The site on this DUF3168 domain-containing protein poses a problem of mixed chemistry. Nonpolar side chains from its helices and loops lie among lysines and glutamates, so a binder has to cover greasy surface while leaving the neighbouring charges either paired or solvated. The binder here is a nanobody (VHH).

Target sequence: MISPQKCLFDYYFKLIQEKGFPVYDYLPLKDEPVTYPFVVLSQTQTVNYDTKYSRNDHIFLTIDVWGGRKQRKVVGEIADGLFNSAIGVVKTDVYTFYGQQNQQNLQMMIDTSVSNTVYQRANLTLELTVN

Starting nanobody: DVQLVESGGGLVQPGGSLRLSCAASGFTFSSYIMGWFRQAPGKEREFIGGINTDGSYTYYAVSVKGRFTISRDNSKNTLYLQMNSLRPEDTAVYYCAAASWFGFVLASDYQYWGQGTLVTVSS

Predicted starting complex, target first:
Amino acid sequence: MISPQKCLFDYYFKLIQEKGFPVYDYLPLKDEPVTYPFVVLSQTQTVNYDTKYSRNDHIFLTIDVWGGRKQRKVVGEIADGLFNSAIGVVKTDVYTFYGQQNQQNLQMMIDTSVSNTVYQRANLTLELTVN
Amino acid sequence: DVQLVESGGGLVQPGGSLRLSCAASGFTFSSYIMGWFRQAPGKEREFIGGINTDGSYTYYAVSVKGRFTISRDNSKNTLYLQMNSLRPEDTAVYYCAAASWFGFVLASDYQYWGQGTLVTVSS
């Protein structure tokens, strides 16, 4: 049986591909040819918070959207869409996940770690529960 | 009322060019991602390409990449499709469509559709 964290990872990987954007489960090396914008889906984490009456697994998914210097608009559009996709019910074949707006985090930033090169970056942390 | 009206279709010889236009009204055009689709007789509707809200990003289906160019003029509420190096397999009804959130490829993501304009590529 697929784990909830792998199930959610696979759901978002497929969703991003179907929207027409390159998606990776690793950050491409700087000498690898990539098409901007692209999305990196990384780090799923399960946090169990059980009560006497129910199990509350919280699945965390980190998503980075990378764009070139002039691509702030489309990077923001992708990130906003992914943020909103995690609010409400996320239904898969195996599990049903639930997310609240206040559980999701999105931060837009500029990355200058490569000399004389500016990248647009949106960093998302999505948090969804499964029962 | 929301309207999308395509124009510029017609008969063209293989290797020729056409420019399609899509005039938009009844919604805030600059807030929508736009897409072009086509449907050949007896076939499913096929995604051609899309453009984000300010035109800074375009995405194309493999079948048309390098031959077709999408652009938009938000001051005129108009979407364009420049089609070059046309082939008989490009014969189809071409539709413009509008979506209010990210993603280009899935027809189900688009809320508003035009009625289509026929492009025929034949000797």

All structures, and every judgement that a mutation strengthens, weakens or maintains binding, are computed rather than measured. Residues are numbered sequentially along each chain, without an antibody numbering scheme.

In the starting model, the binder's CDR2 hydrogen-bonds to target E77 and lies against target G20, F21, P37, K73 and V74. CDR3 covers target F21, I78, G81 and L82 and also meets E18 and K19. Each round mutates the current lead, initially this design, and is compared with it.

In round 1, giving the binder L106→H is predicted to weaken binding. This CDR3 leucine rests against target E18, and the histidine does too, so the contacts do not explain the loss. The mutation is dropped.

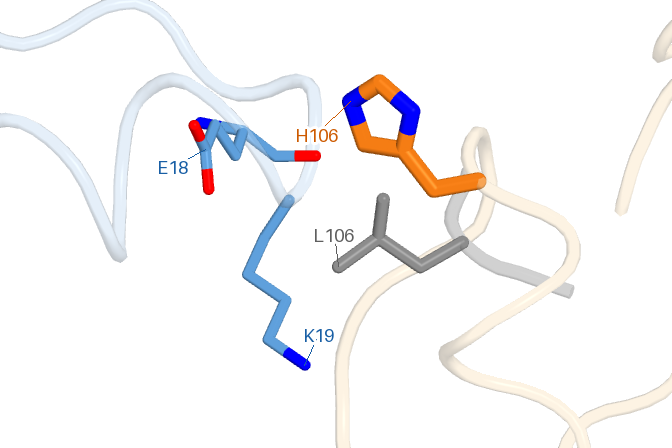
Binder L106→H beside target E18 and K19, with the old side chain in gray, the new one in orange and target residues in blue. Here and below, any dashes link polar atoms that lie close in one sampled model; the text counts only contacts that most of the models share.

In terms of predicted binding, Y59→F in round 2 is neither a gain nor a loss. The CDR2 tyrosine lies against target G20, whereas phenylalanine only grazes it. The hydroxyl and the closer contact seem to contribute little, and the current lead keeps Y59.

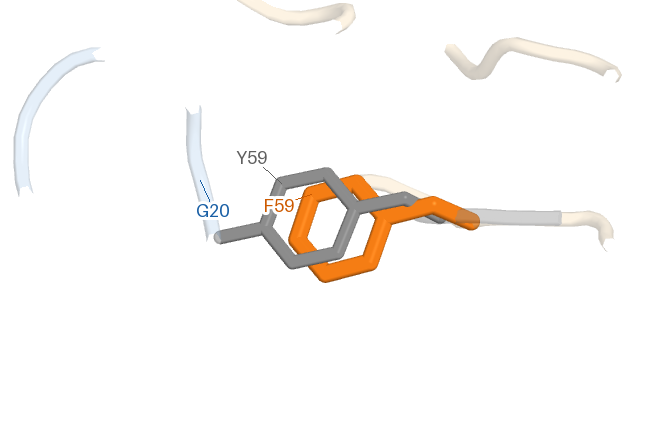
Binder Y59→F with target G20.

Round 3 introduces T53→Y, which appears strongly detrimental to modelled binding. The CDR2 threonine hydrogen-bonds to target E77, and the variant cannot be placed reliably on the target. Tyrosine also has a hydroxyl, but carries it at the end of a large ring, probably too far out to serve the same carboxylate. T53 stays.

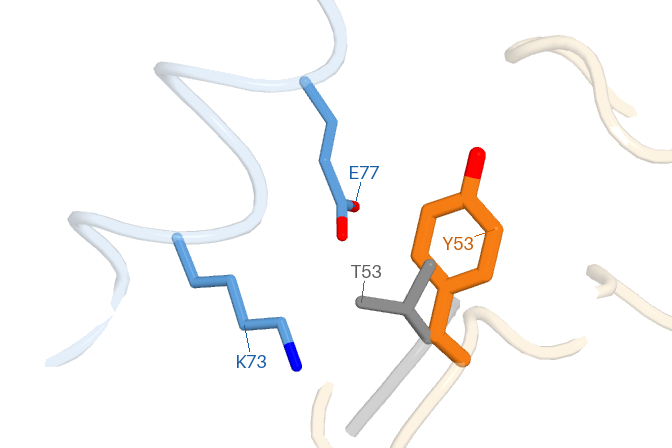
Binder T53→Y with target K73 and E77.

For F102→T in round 4, the predicted direction of binding is sharply downward. The CDR3 phenylalanine lies across target K19, F21, I78, G81 and L82, and no dependable complex emerges with threonine. A short, polar side chain presumably cannot cover this largely nonpolar patch, and F102 is retained.

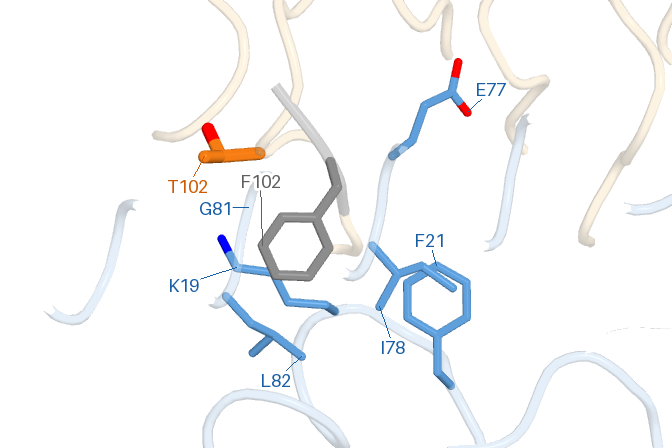
Binder F102→T, laid onto the earlier design's pose, with target K19, F21, E77, I78, G81 and L82.

If the binder receives F104→E, as in round 5, it is expected to bind far worse. F104 in CDR3 contacts target F21 and shares a main-chain hydrogen bond with target K19, while the variant's position is uncertain. Glutamate could make the same main-chain bond, so the likelier fault is a charge replacing a ring beside F21. The current lead stands.

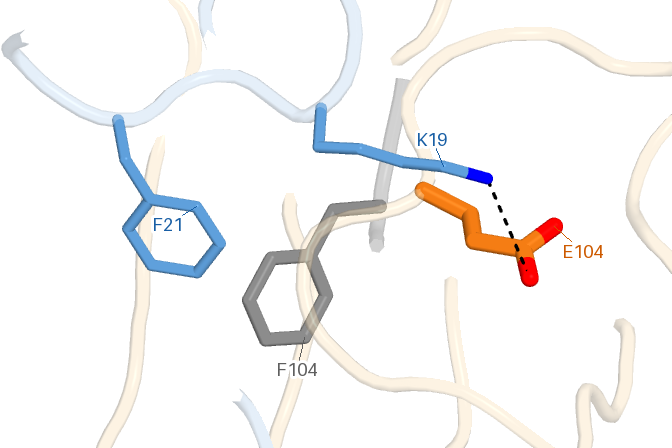
Binder F104→E with target K19 and F21.

For computed binding, Y57→L in round 6 is a large step backward. This CDR2 tyrosine sits against target F21, P37 and V74, and the leucine variant finds no well-defined placement. Aromatic rings stack well on proline and phenylalanine, which suggests that hydrophobicity alone is insufficient here. Y57 is kept.

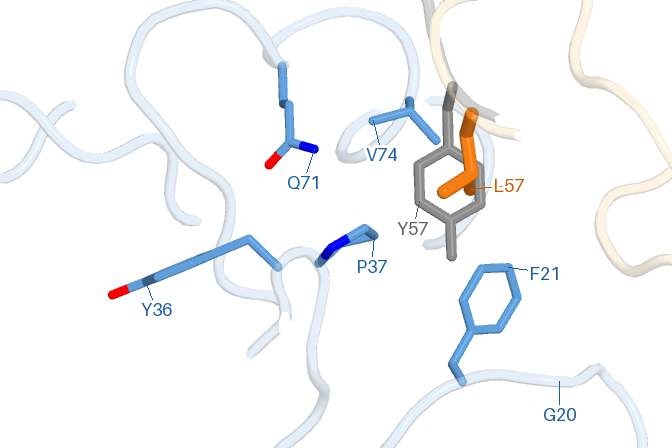
Binder Y57→L with target G20, F21, Y36, P37, Q71 and V74.

Round 7 combines N52→I with Y57→W, and the pair appears very damaging to predicted binding. In CDR2, isoleucine cannot reproduce the side-chain hydrogen bond from N52 to target E77, and tryptophan puts a larger ring where Y57 meets target F21, P37 and V74. No reliable complex results, and neither mutation can be blamed alone. Both are discarded.

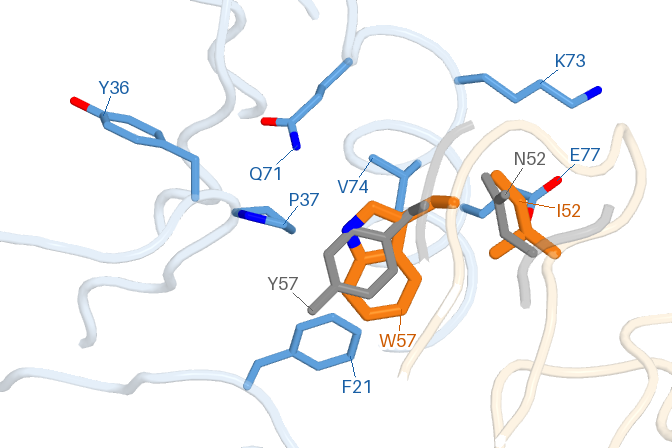
Binder N52→I and Y57→W with target F21, Y36, P37, Q71, K73, V74 and E77.

With I33→F in round 8, predicted binding moves upward. The CDR1 isoleucine has no consistent contact with the target, whereas phenylalanine reaches target E77. The longer, flat side chain plausibly adds packing around a glutamate that CDR2 already holds by hydrogen bonds. This variant becomes the current lead.

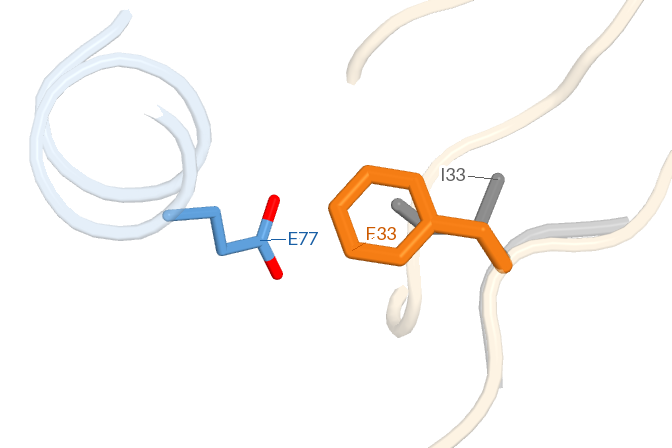
Binder I33→F with target E77.

Given Y57→M and F102→L in round 9, the binder is predicted to bind much more weakly. Aliphatic side chains replace both the CDR2 ring on target F21, P37 and V74 and the CDR3 ring on the patch around target I78. The variant has no trustworthy bound arrangement. Lost aromatic packing is a reasonable explanation, although the two effects cannot be separated, and neither mutation is kept.

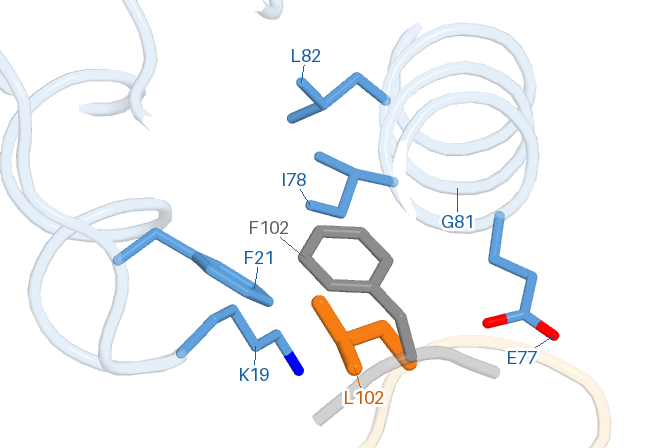
Binder F102→L with target K19, F21, E77, I78, G81 and L82.

In modelled binding, D109→R in round 10 is a major setback. The CDR3 aspartate lies against target K19 and forms a salt bridge with it, and the arginine variant cannot be positioned with confidence. Reversing the charge probably turns attraction into repulsion, so D109 remains.

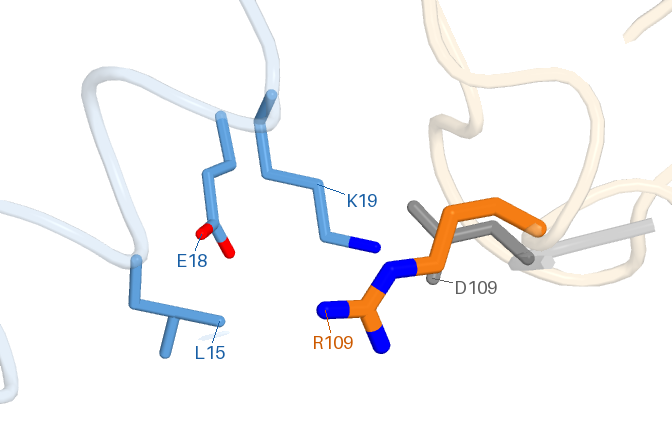
Binder D109→R with target L15, E18 and K19.

Round 11 makes Y57→R, which appears highly unfavourable for computed binding. The tyrosine's contacts with target F21, P37 and V74 give way to an unresolved binding mode. Arginine has a flat end group, but its charge and flexibility seem poorly matched to this nonpolar surface. The current lead is unchanged.

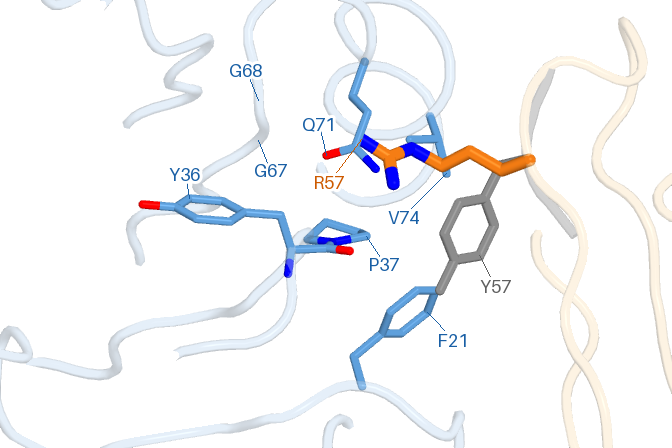
Binder Y57→R, laid onto the earlier design's pose, with target F21, Y36, P37, G67, G68, Q71 and V74.

For D54→Y with S56→Q in round 12, the predicted trend in binding is downward. In CDR2, tyrosine contacts target K73 as the aspartate does. Serine only brushes K73, whereas glutamine hydrogen-bonds to the main chain of target K70 and V74. Elsewhere, binder N52 and V105 gain contacts with target V74 and E18, respectively, and binder Y57 gains a hydrogen bond to the backbone of target G20 but loses its packing on V74. That loss, or the removal of a negative charge near K73, may outweigh the additions. Neither mutation is carried forward.

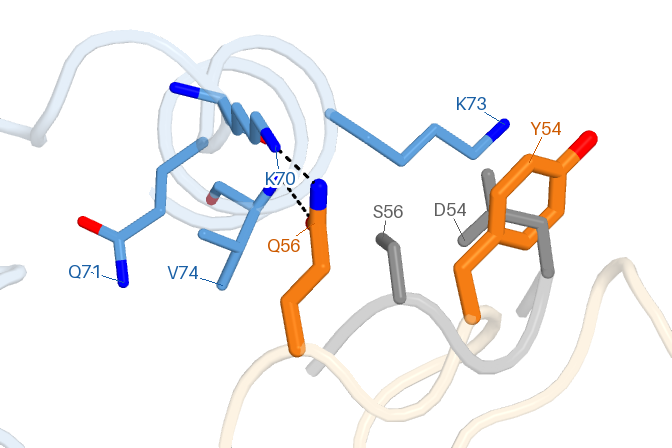
Binder D54→Y and S56→Q with target K70, Q71, K73 and V74.

If the binder takes V105→G and L106→D, as in round 13, it is expected to bind better. Beforehand, V105 skims target E18, K19 and G20, and L106 rests on E18. Neither new CDR3 residue contacts the target steadily, but their neighbours rearrange. Binder W101 gains packing on target I78 and a hydrogen bond to the backbone of target E77, and binder N52 now also packs against E77. Binder F102 gives up its packing on target K19, G81 and L82. The benefit therefore seems indirect, perhaps because a flexible glycine and a readily solvated aspartate let the loop reseat. Neither can be credited alone, and both enter the current lead.

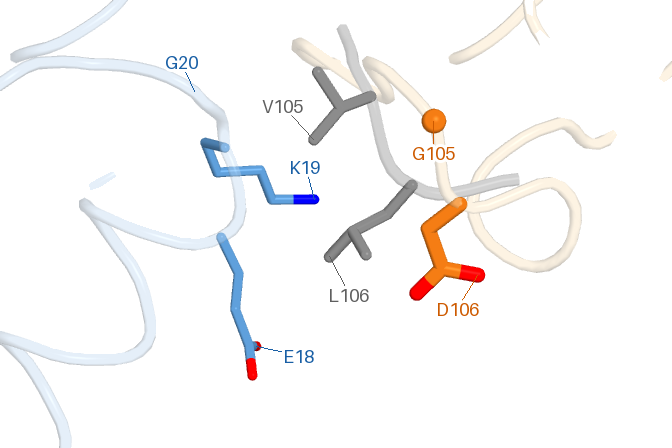
Binder V105→G and L106→D with target E18, K19 and G20.

In terms of predicted binding, F102→L alone in round 14 is about level with the current lead. F102 now contacts target F21, V74, E77 and I78 and hydrogen-bonds through its backbone to target K19. Leucine keeps F21, E77 and I78, and the binder shifts. Binder F47 meets target K19, and D54 trades packing on target K73 for a salt bridge. At target E77, binder Y57 gains a hydrogen bond, while T53 loses its own and N52 loses its packing. These exchanges may roughly cancel, and the current lead keeps F102.

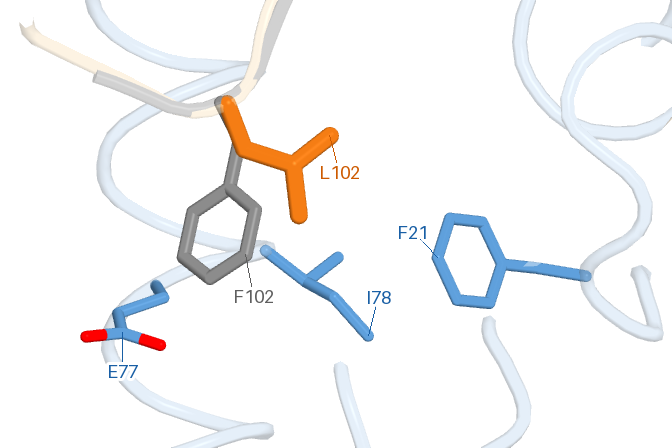
Binder F102→L, with the old binder laid onto the new pose, beside target F21, E77 and I78.

Round 15 pairs F33→Y with G103→A, which together appear severely detrimental to predicted binding. F33 in CDR1 lies against target E77, G103 in CDR3 lightly touches target K19, and the variant yields no convincing complex. The added hydroxyl might crowd E77, or the added methyl might disturb a loop shape that needs glycine. The round cannot distinguish these, and both mutations are dropped.

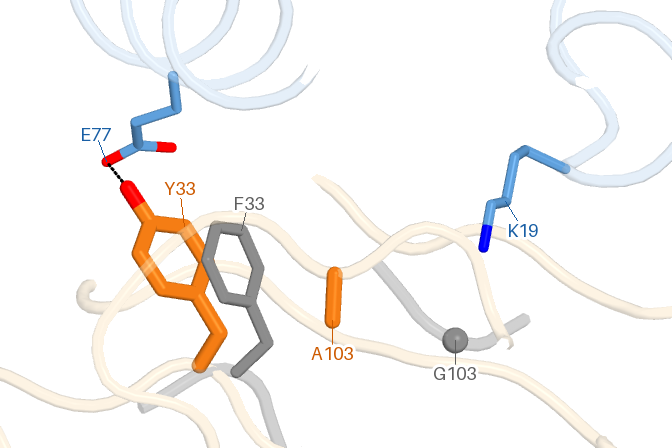
Binder F33→Y and G103→A with target K19 and E77.

With Y57→F and D109→S in round 16, computed binding falls steeply. Phenylalanine in CDR2 keeps target P37 and V74 but loses F21. Serine in CDR3 replaces the salt bridge to target K19 with a hydrogen bond, and binder W101 loses contact with target I78. Thinner packing and the missing charge pair could each contribute, and neither mutation is adopted.

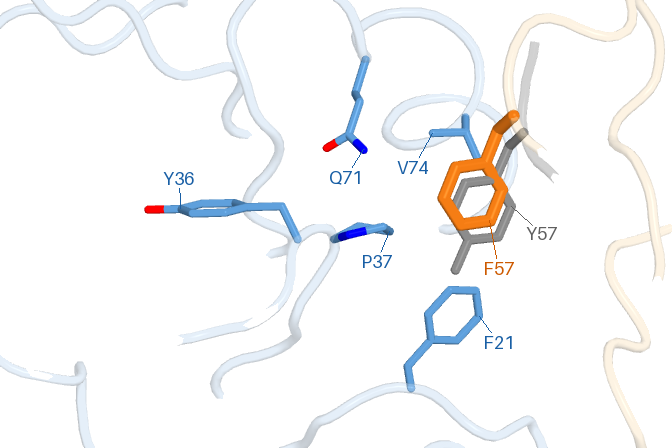
Binder Y57→F with target F21, Y36, P37, Q71 and V74.

The best design overall is that of round 13, carrying I33→F, V105→G and L106→D. It is predicted to bind far better than the starting nanobody, although confidence in its modelled interface is moderate.

Final nanobody: DVQLVESGGGLVQPGGSLRLSCAASGFTFSSYFMGWFRQAPGKEREFIGGINTDGSYTYYAVSVKGRFTISRDNSKNTLYLQMNSLRPEDTAVYYCAAASWFGFGDASDYQYWGQGTLVTVSS

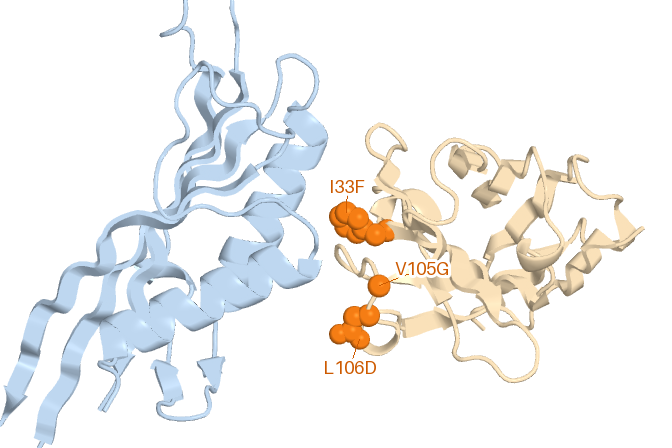
The whole final complex, with the target in pale blue, the binder in pale orange and side chains that differ from the start as orange spheres.

The predictions favour large nonpolar side chains over this target's hydrophobic surface, with matched partners for the charges beside it. Binder Y57 covers target F21, P37 and V74, and every variant replacing it, alone or in combination, fares far worse. Binder W101 covers target K19, I78, G81 and L82, while F102 covers F21, V74, E77 and I78, and F104 lies on K19 and G20. Position 102 seems to need hydrophobic bulk, with leucine tolerated in the rearranged loop. Target E77 is best served by the small hydrogen-bonding binder residues N52 and T53 together with the ring of F33, and target K19 by the negative charge of binder D109.

Glycine and aspartate are favoured as a pair at binder positions 105 and 106, despite making no steady contact, and position 59 accepts tyrosine or phenylalanine. The predictions argue against a bulky ring at 53, arginine or leucine at 57, a small polar residue at 102, a negative charge at 104 and a positive one at 109. They also caution against judging a mutation by the contacts it adds without checking those it disturbs.